The starting design is a nanobody (VHH) modelled against a CDGSH-type iron-binding zinc finger protein from unclassified Methanomicrobiales. No binding was measured; all structures and effects described here are computed predictions.

Target sequence: MKIKSLPNGPNMLETEESLTLKTDAGEKPLKTPCYLCRCGHSKTKPLCDGSHLAAKFEAPAAEIVGGKKT

Starting nanobody sequence: QVQLQESGGGLVQPGGSLRLSCAASGSTSNIYLMGWYRQAPGKQRELVAAIPIFGNTYYADSVKGRFTISRDNAKNTVYLQMNSLKPEDTAVYYCTANDINRYSPYWGQGTQVTVSS

Backbone model:
Amino acid sequence: MKIKSLPNGPNMLETEESLTLKTDAGEKPLKTPCYLCRCGHSKTKPLCDGSHLAAKFEAPAAEIVGGKKT
Amino acid sequence: QVQLQESGGGLVQPGGSLRLSCAASGSTSNIYLMGWYRQAPGKQRELVAAIPIFGNTYYADSVKGRFTISRDNAKNTVYLQMNSLKPEDTAVYYCTANDINRYSPYWGQGTQVTVSS
């Protein structure tokens, strides 16, 4: 599993596992990679809708890489 | 590198319609979002619409209900359908593409849209 915070953009979740979005409204599958709101302005949270551009959101790129604990 | 080529601009009367196209070429595999900006003379460039590769579209309040952004992934092309055009919509319209590795988007050269009697 890898989460890549895109430059000035959303968090990109990339995995070989299947993903399910669970909300009070129900469940739906998500494709990978998927893009998660980082700016706080998406009208479709947790998913990105591009509003980070309108908000002129600025944040550094970063990466979190999953691994097995040993 | 990514190259963006806009087309479909022109002169139209108020109330008319235009459809802009933007074809992306080059190394496009890392593009996660495409969009349209506009800049009127003497004004700052503003975001008009954006379409992520996955997810919902974004529209500026000034164009909601009149403009529709869409994408043809097979052609690496994004479209902006502009209906009910007003003189206030007169601007140079720029296509943009955001790459997962870049802080700044790629920009097209722009296409002029003029709404006048």

Numbering is sequential along each chain and follows no antibody scheme. In CDR1, Y32 rests on target L6, P10 and Y35 and hydrogen-bonds to target H52. Nanobody L33, framework L47 and CDR2 Y58 cover the target helix at S51–A54. Also in CDR2, P52 and N56 meet target D49, while I53 and F54 lie against target Y35. In CDR3, I100 sits on target L6 and M12, N101 hydrogen-bonds to target K4, and Y103 lies along the target loop at P7 and N8. All mutations are in the nanobody, and each design is built from and compared with the best so far, called the working design.

N56F+T57N has a neutral predicted effect. In CDR2, F56 trades the asparagine's contact with target D49 for packing on target T44, and position 57 only grazes D49 with either side chain. The starting sequence remains the working design.

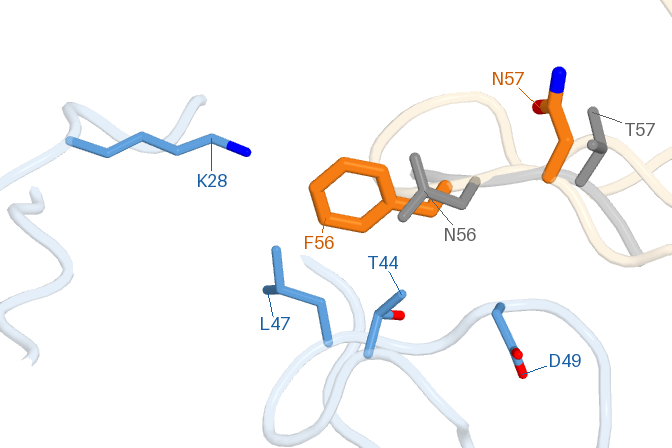
N56F+T57N near target T44, L47 and D49, with old side chains in gray, new ones in orange and target residues in blue. Dashes in these pictures mark polar contacts in a single prediction; a bond that most other predictions lack is treated as absent in the text.

For P52V+S104P, the predicted effect is positive. Where proline reached only target D49, V52 also packs against target Y35 and C48, and N56 gains a hydrogen bond to target T44. Y103 loses its backbone hydrogen bond to target N8. CDR3 position 104 has no lasting contact before or after, so the better-seated valine is the likelier cause, although proline could help by stiffening the loop. Both mutations are carried forward.

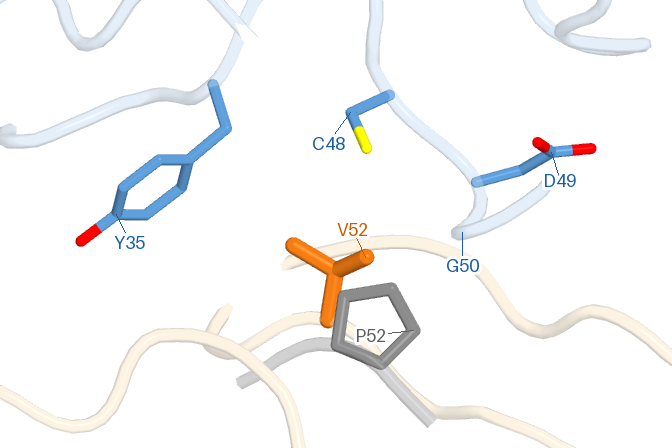
P52V with target Y35, C48, D49 and G50.

I53M+Y58G leaves the prediction essentially unchanged and is not kept. M53 largely slips off target Y35. G58 gives up the ring's packing on target S51 and A54 but retains a backbone hydrogen bond to target D49, suggesting that the main chain matters more here than the ring.

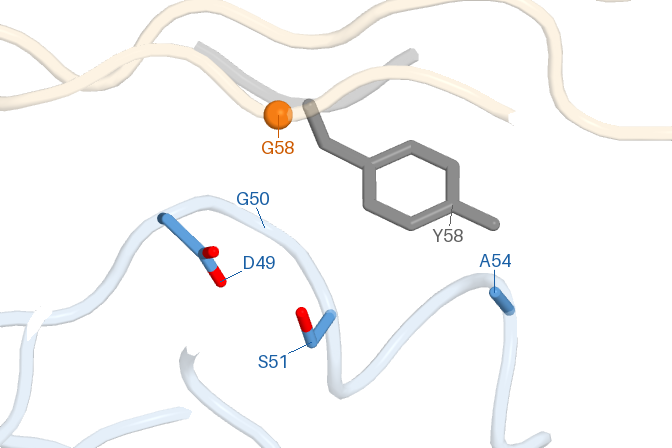
Y58G with target D49, G50, S51 and A54.

The predicted effect of L33I+I53P+Y103W is neutral. I33 still meets target L53, and P53 still meets target Y35. The larger W103 keeps target P7 and N8 and extends to target L53, but V52 loses its packing on target Y35 and C48. Gains and losses may cancel, and the working design stands.

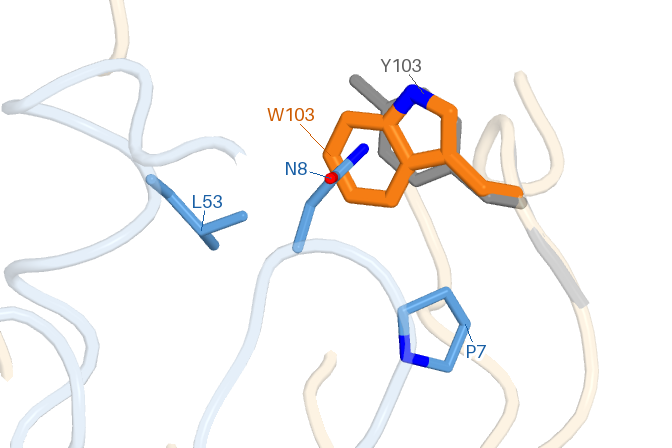
Y103W with target P7, N8 and L53.

F54I+Y58F+I100P has a negative predicted effect. Position 54 shifts from target K31 to target L47, and F58 stays on the helix but loses the backbone bond to target D49. P100 keeps target L6 and M12 and adds a backbone bond to target K4. However, V52 and I53 both leave target Y35, and Y32 loses its bond to target H52. These scattered losses cannot be assigned to one mutation.

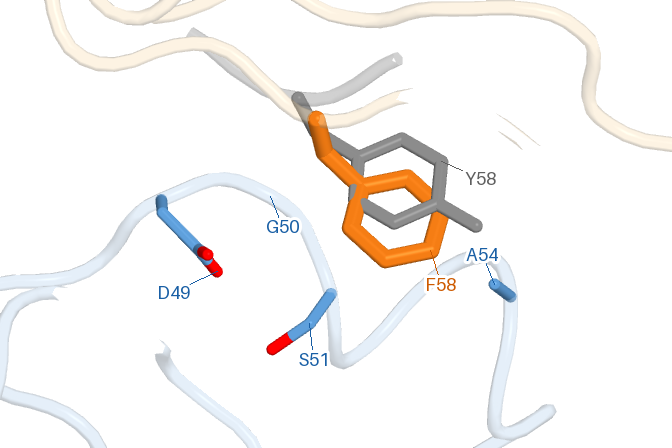
Y58F with target D49, G50, S51 and A54.

With V52L+I53T+I100L, the predicted effect is negative. Both leucines reach the same target residues as their predecessors, while the smaller, more polar T53 hardly reaches target Y35. Y58 loses its backbone bond to target D49, so CDR2 may sit less well against that loop.

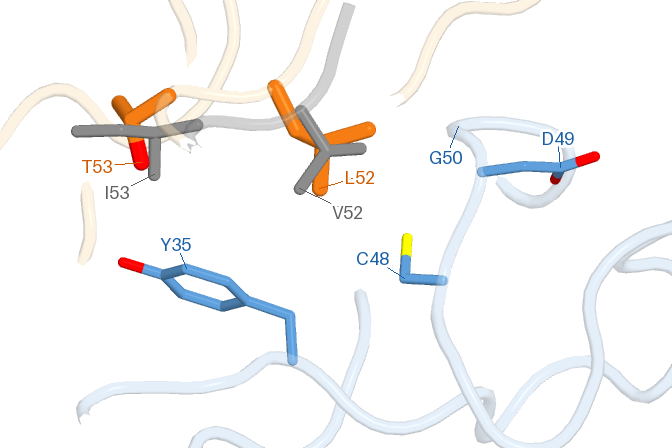
V52L+I53T with target Y35, C48, D49 and G50.

V52L+F54N+N56G comes out neutral in the prediction. L52 preserves the valine's contacts, N54 leaves target K31 and only brushes target Y35, and G56 gives up target T44 and D49. The side chains of F54 and N56 thus seem dispensable, but the working design is unchanged.

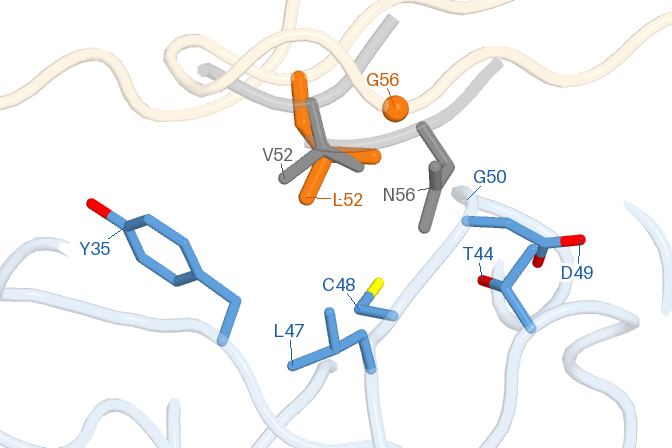
V52L+N56G with target Y35, T44, L47, C48, D49 and G50.

A negative effect is predicted for L33A+F54I. Alanine is too short to reach target L53, and I54 packs on target Y35 in place of K31. Uncovering the hydrophobic L53 is a plausible cost, though F54I may contribute.

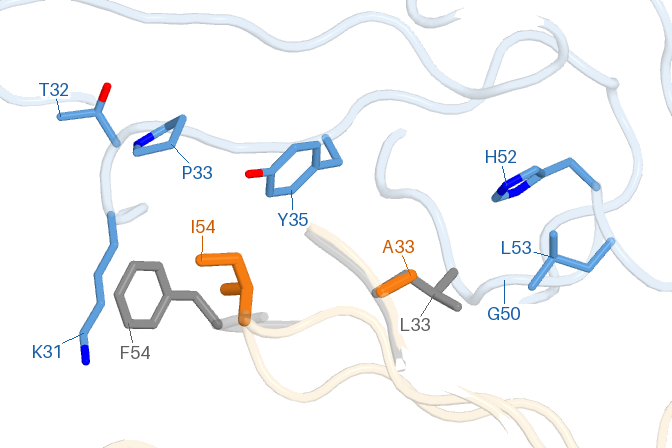
L33A+F54I with target K31, P33, Y35, H52 and L53.

The predicted effect of Y32R+N101I is strongly negative. The complex can no longer be modelled with confidence, so no new contacts can be described. A flexible, charged side chain replaces the ring that covered target L6, P10 and Y35, and isoleucine cannot reproduce the asparagine side chain's hydrogen bonding at target K4. Either change could be responsible.

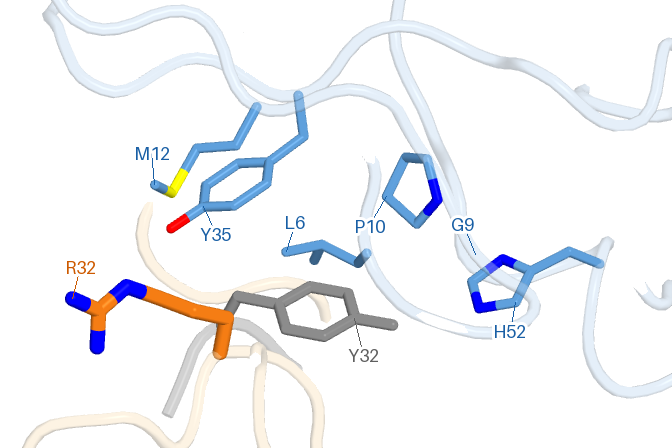
Y32R with target L6, P10, M12, Y35 and H52.

N56G+N98D+I100V has a positive predicted effect. G56 exchanges the asparagine's contacts with target T44 and D49 for a backbone-to-backbone hydrogen bond with target C48. The shorter V100 keeps target L6 and M12, adds target Y35 and forms a backbone bond to target K4. CDR3 position 98 only skims target L53 before and after. Y103 gains a hydrogen bond to target N8, while Y32 loses its bond to target H52. Smaller side chains may let the two backbones approach more closely, and all three mutations enter the working design.

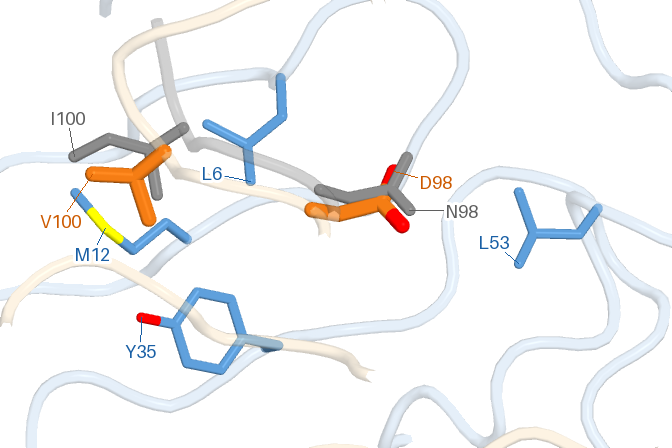
I100V+N98D with target L6, M12, Y35 and L53.

For V52L+T57K, the predicted effect is negative. L52 touches the same residues as valine, and K57 forms no salt bridge with target D49, which it only grazes. Elsewhere, G56 loses its bond to target C48, V100 leaves target Y35, and Y103 loses its bond to target N8. The mutated residues' own contacts do not explain this loosening.

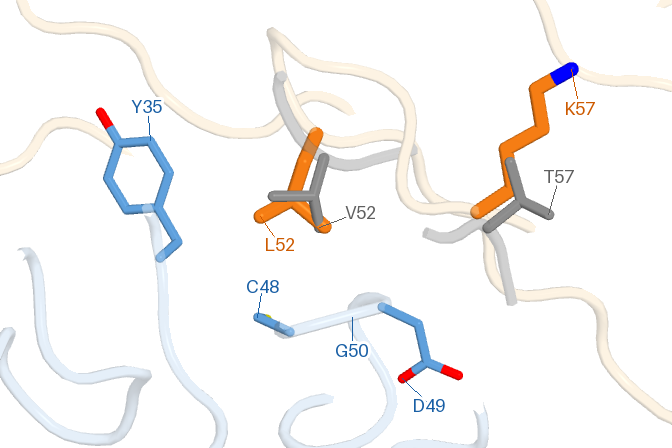
V52L+T57K with target Y35, C48, D49 and G50.

Y32K+Y103F gives a strongly negative predicted effect. K32 still lies across target L6, P10 and Y35, but brings a charge and no ring to this largely nonpolar patch. F103, lacking the hydroxyl, loses both the hydrogen bond to target N8 and the packing on that loop. V100 also loses its backbone bond to target K4. Both replacements may contribute.

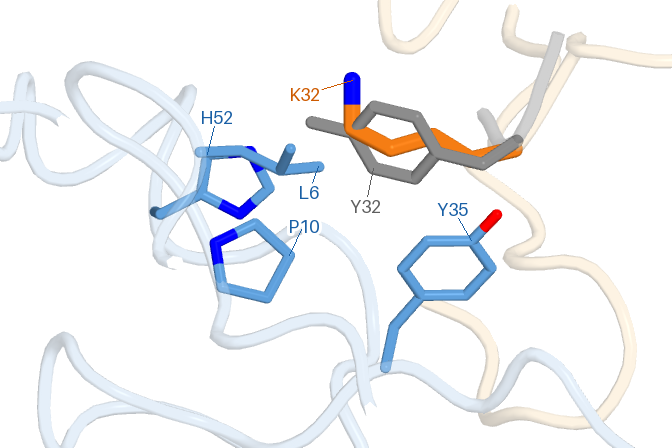
Y32K with target L6, P10, Y35 and H52.

The prediction for G56V+D98T+V100I is strongly negative. V56 packs on target T44 and D49 at the expense of the backbone bond to target C48. I100 keeps target L6 and M12 but loses target Y35 and the bond to K4, while T98 remains at the fringe of target L53. Y58 and Y103 also lose their hydrogen bonds to target D49 and N8, respectively, although Y32 regains its bond to target H52. The pattern suggests that added bulk holds the backbones apart.

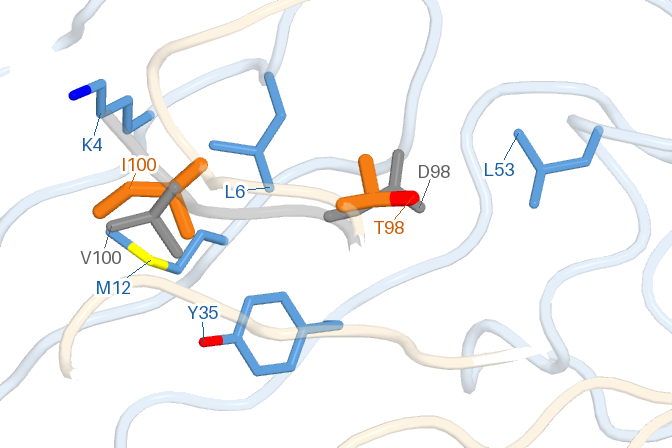
V100I+D98T with target K4, L6, M12, Y35 and L53.

With F54G+T57V+R102H, the predicted effect is positive. G54 gives up target K31 and just brushes target L47, V57 remains marginal to target D49, and CDR3 position 102 has no stable contact in either form. V100 shifts its packing from target L6 to K4, and I53 leaves target Y35. The contacts offer no clear explanation, though glycine may ease the CDR2 turn. All three mutations are carried forward.

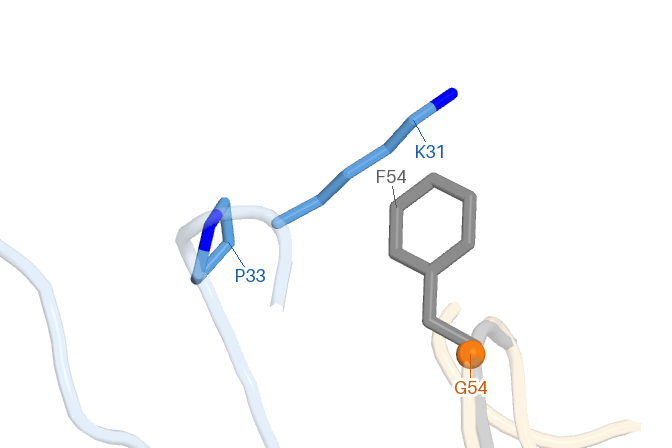
F54G with target K31 and P33.

Y32W+G56H+V100D has a negative predicted effect. W32 extends the tyrosine's footprint to target C48 and H52. H56 hydrogen-bonds to target T44 and packs on target L47 and D49, but forfeits the backbone bond to C48. D100 keeps the backbone bond to target K4 and hydrogen-bonds to target Y35, yet places a carboxylate against the nonpolar target L6 and M12. V52 also loses target Y35. The new contacts apparently do not repay these costs.

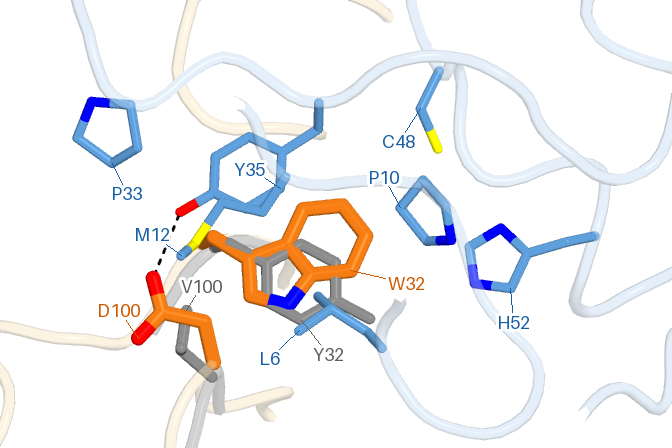
Y32W+V100D with target L6, P10, M12, Y35, C48 and H52.

The predicted effect of L33T+Y58D+D98E is negative. T33 makes only glancing contact with target H52 and L53, although the longer E98 packs on both and hydrogen-bonds to H52. D58 keeps the backbone bond to target D49 but brings a like charge next to it, and V100 loses its bond to target K4. Since glycine was tolerated at 58, repulsion is a likelier cost there than loss of the ring.

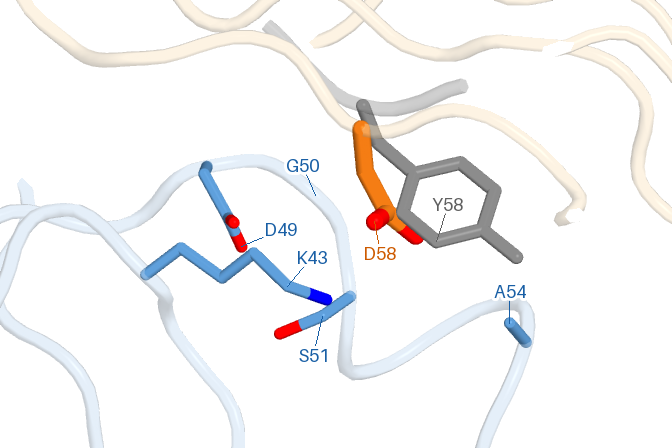
Y58D with target D49, G50, S51 and A54.

The best design overall carries P52V+F54G+N56G+T57V+N98D+I100V+R102H+S104P. Its predicted improvement over the start is large, and its interface is modelled with confidence.

Final nanobody sequence: QVQLQESGGGLVQPGGSLRLSCAASGSTSNIYLMGWYRQAPGKQRELVAAIVIGGGVYYADSVKGRFTISRDNAKNTVYLQMNSLKPEDTAVYYCTADDVNHYPPYWGQGTQVTVSS

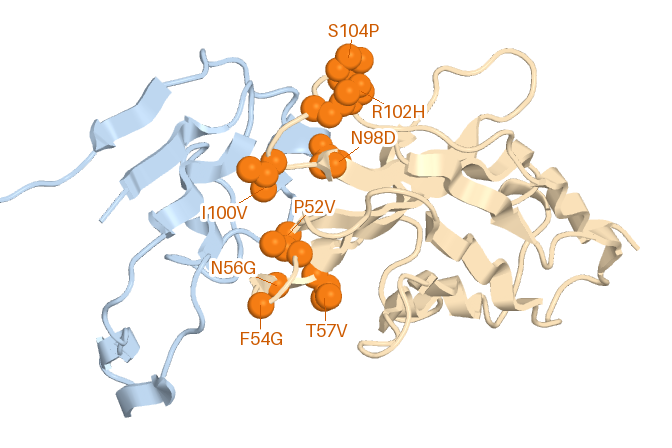
The whole final complex, with the target in pale blue, the nanobody in pale orange and side chains that differ from the start as orange spheres.

No mutation was tested alone, so the preferences of this target are inferred from combinations. The predictions favor tyrosine at nanobody position 32, over target L6, P10 and Y35, and a leucine-sized hydrophobic residue at 33, covering target L53 alongside framework L47. In CDR2 they favor a compact valine at 52, against target Y35, C48 and D49, and glycine at 54 and 56, with the backbones of 56 and 58 hydrogen-bonded to target C48 and D49. In CDR3 they favor valine at 100, against target K4, M12 and Y35, asparagine at 101 to bond with target K4, and an aromatic residue capable of hydrogen bonding at 103, beside target P7 and N8.

The predictions disfavor a positive charge at 32, a short side chain at 33, an acid at 58 beside target D49, and a charge or extra bulk at 100. Once the backbone bond from G56 to target C48 has formed, they also disfavor restoring a side chain there. Overall, they favor compact hydrophobic packing and close backbone pairing over simply reaching more of the target.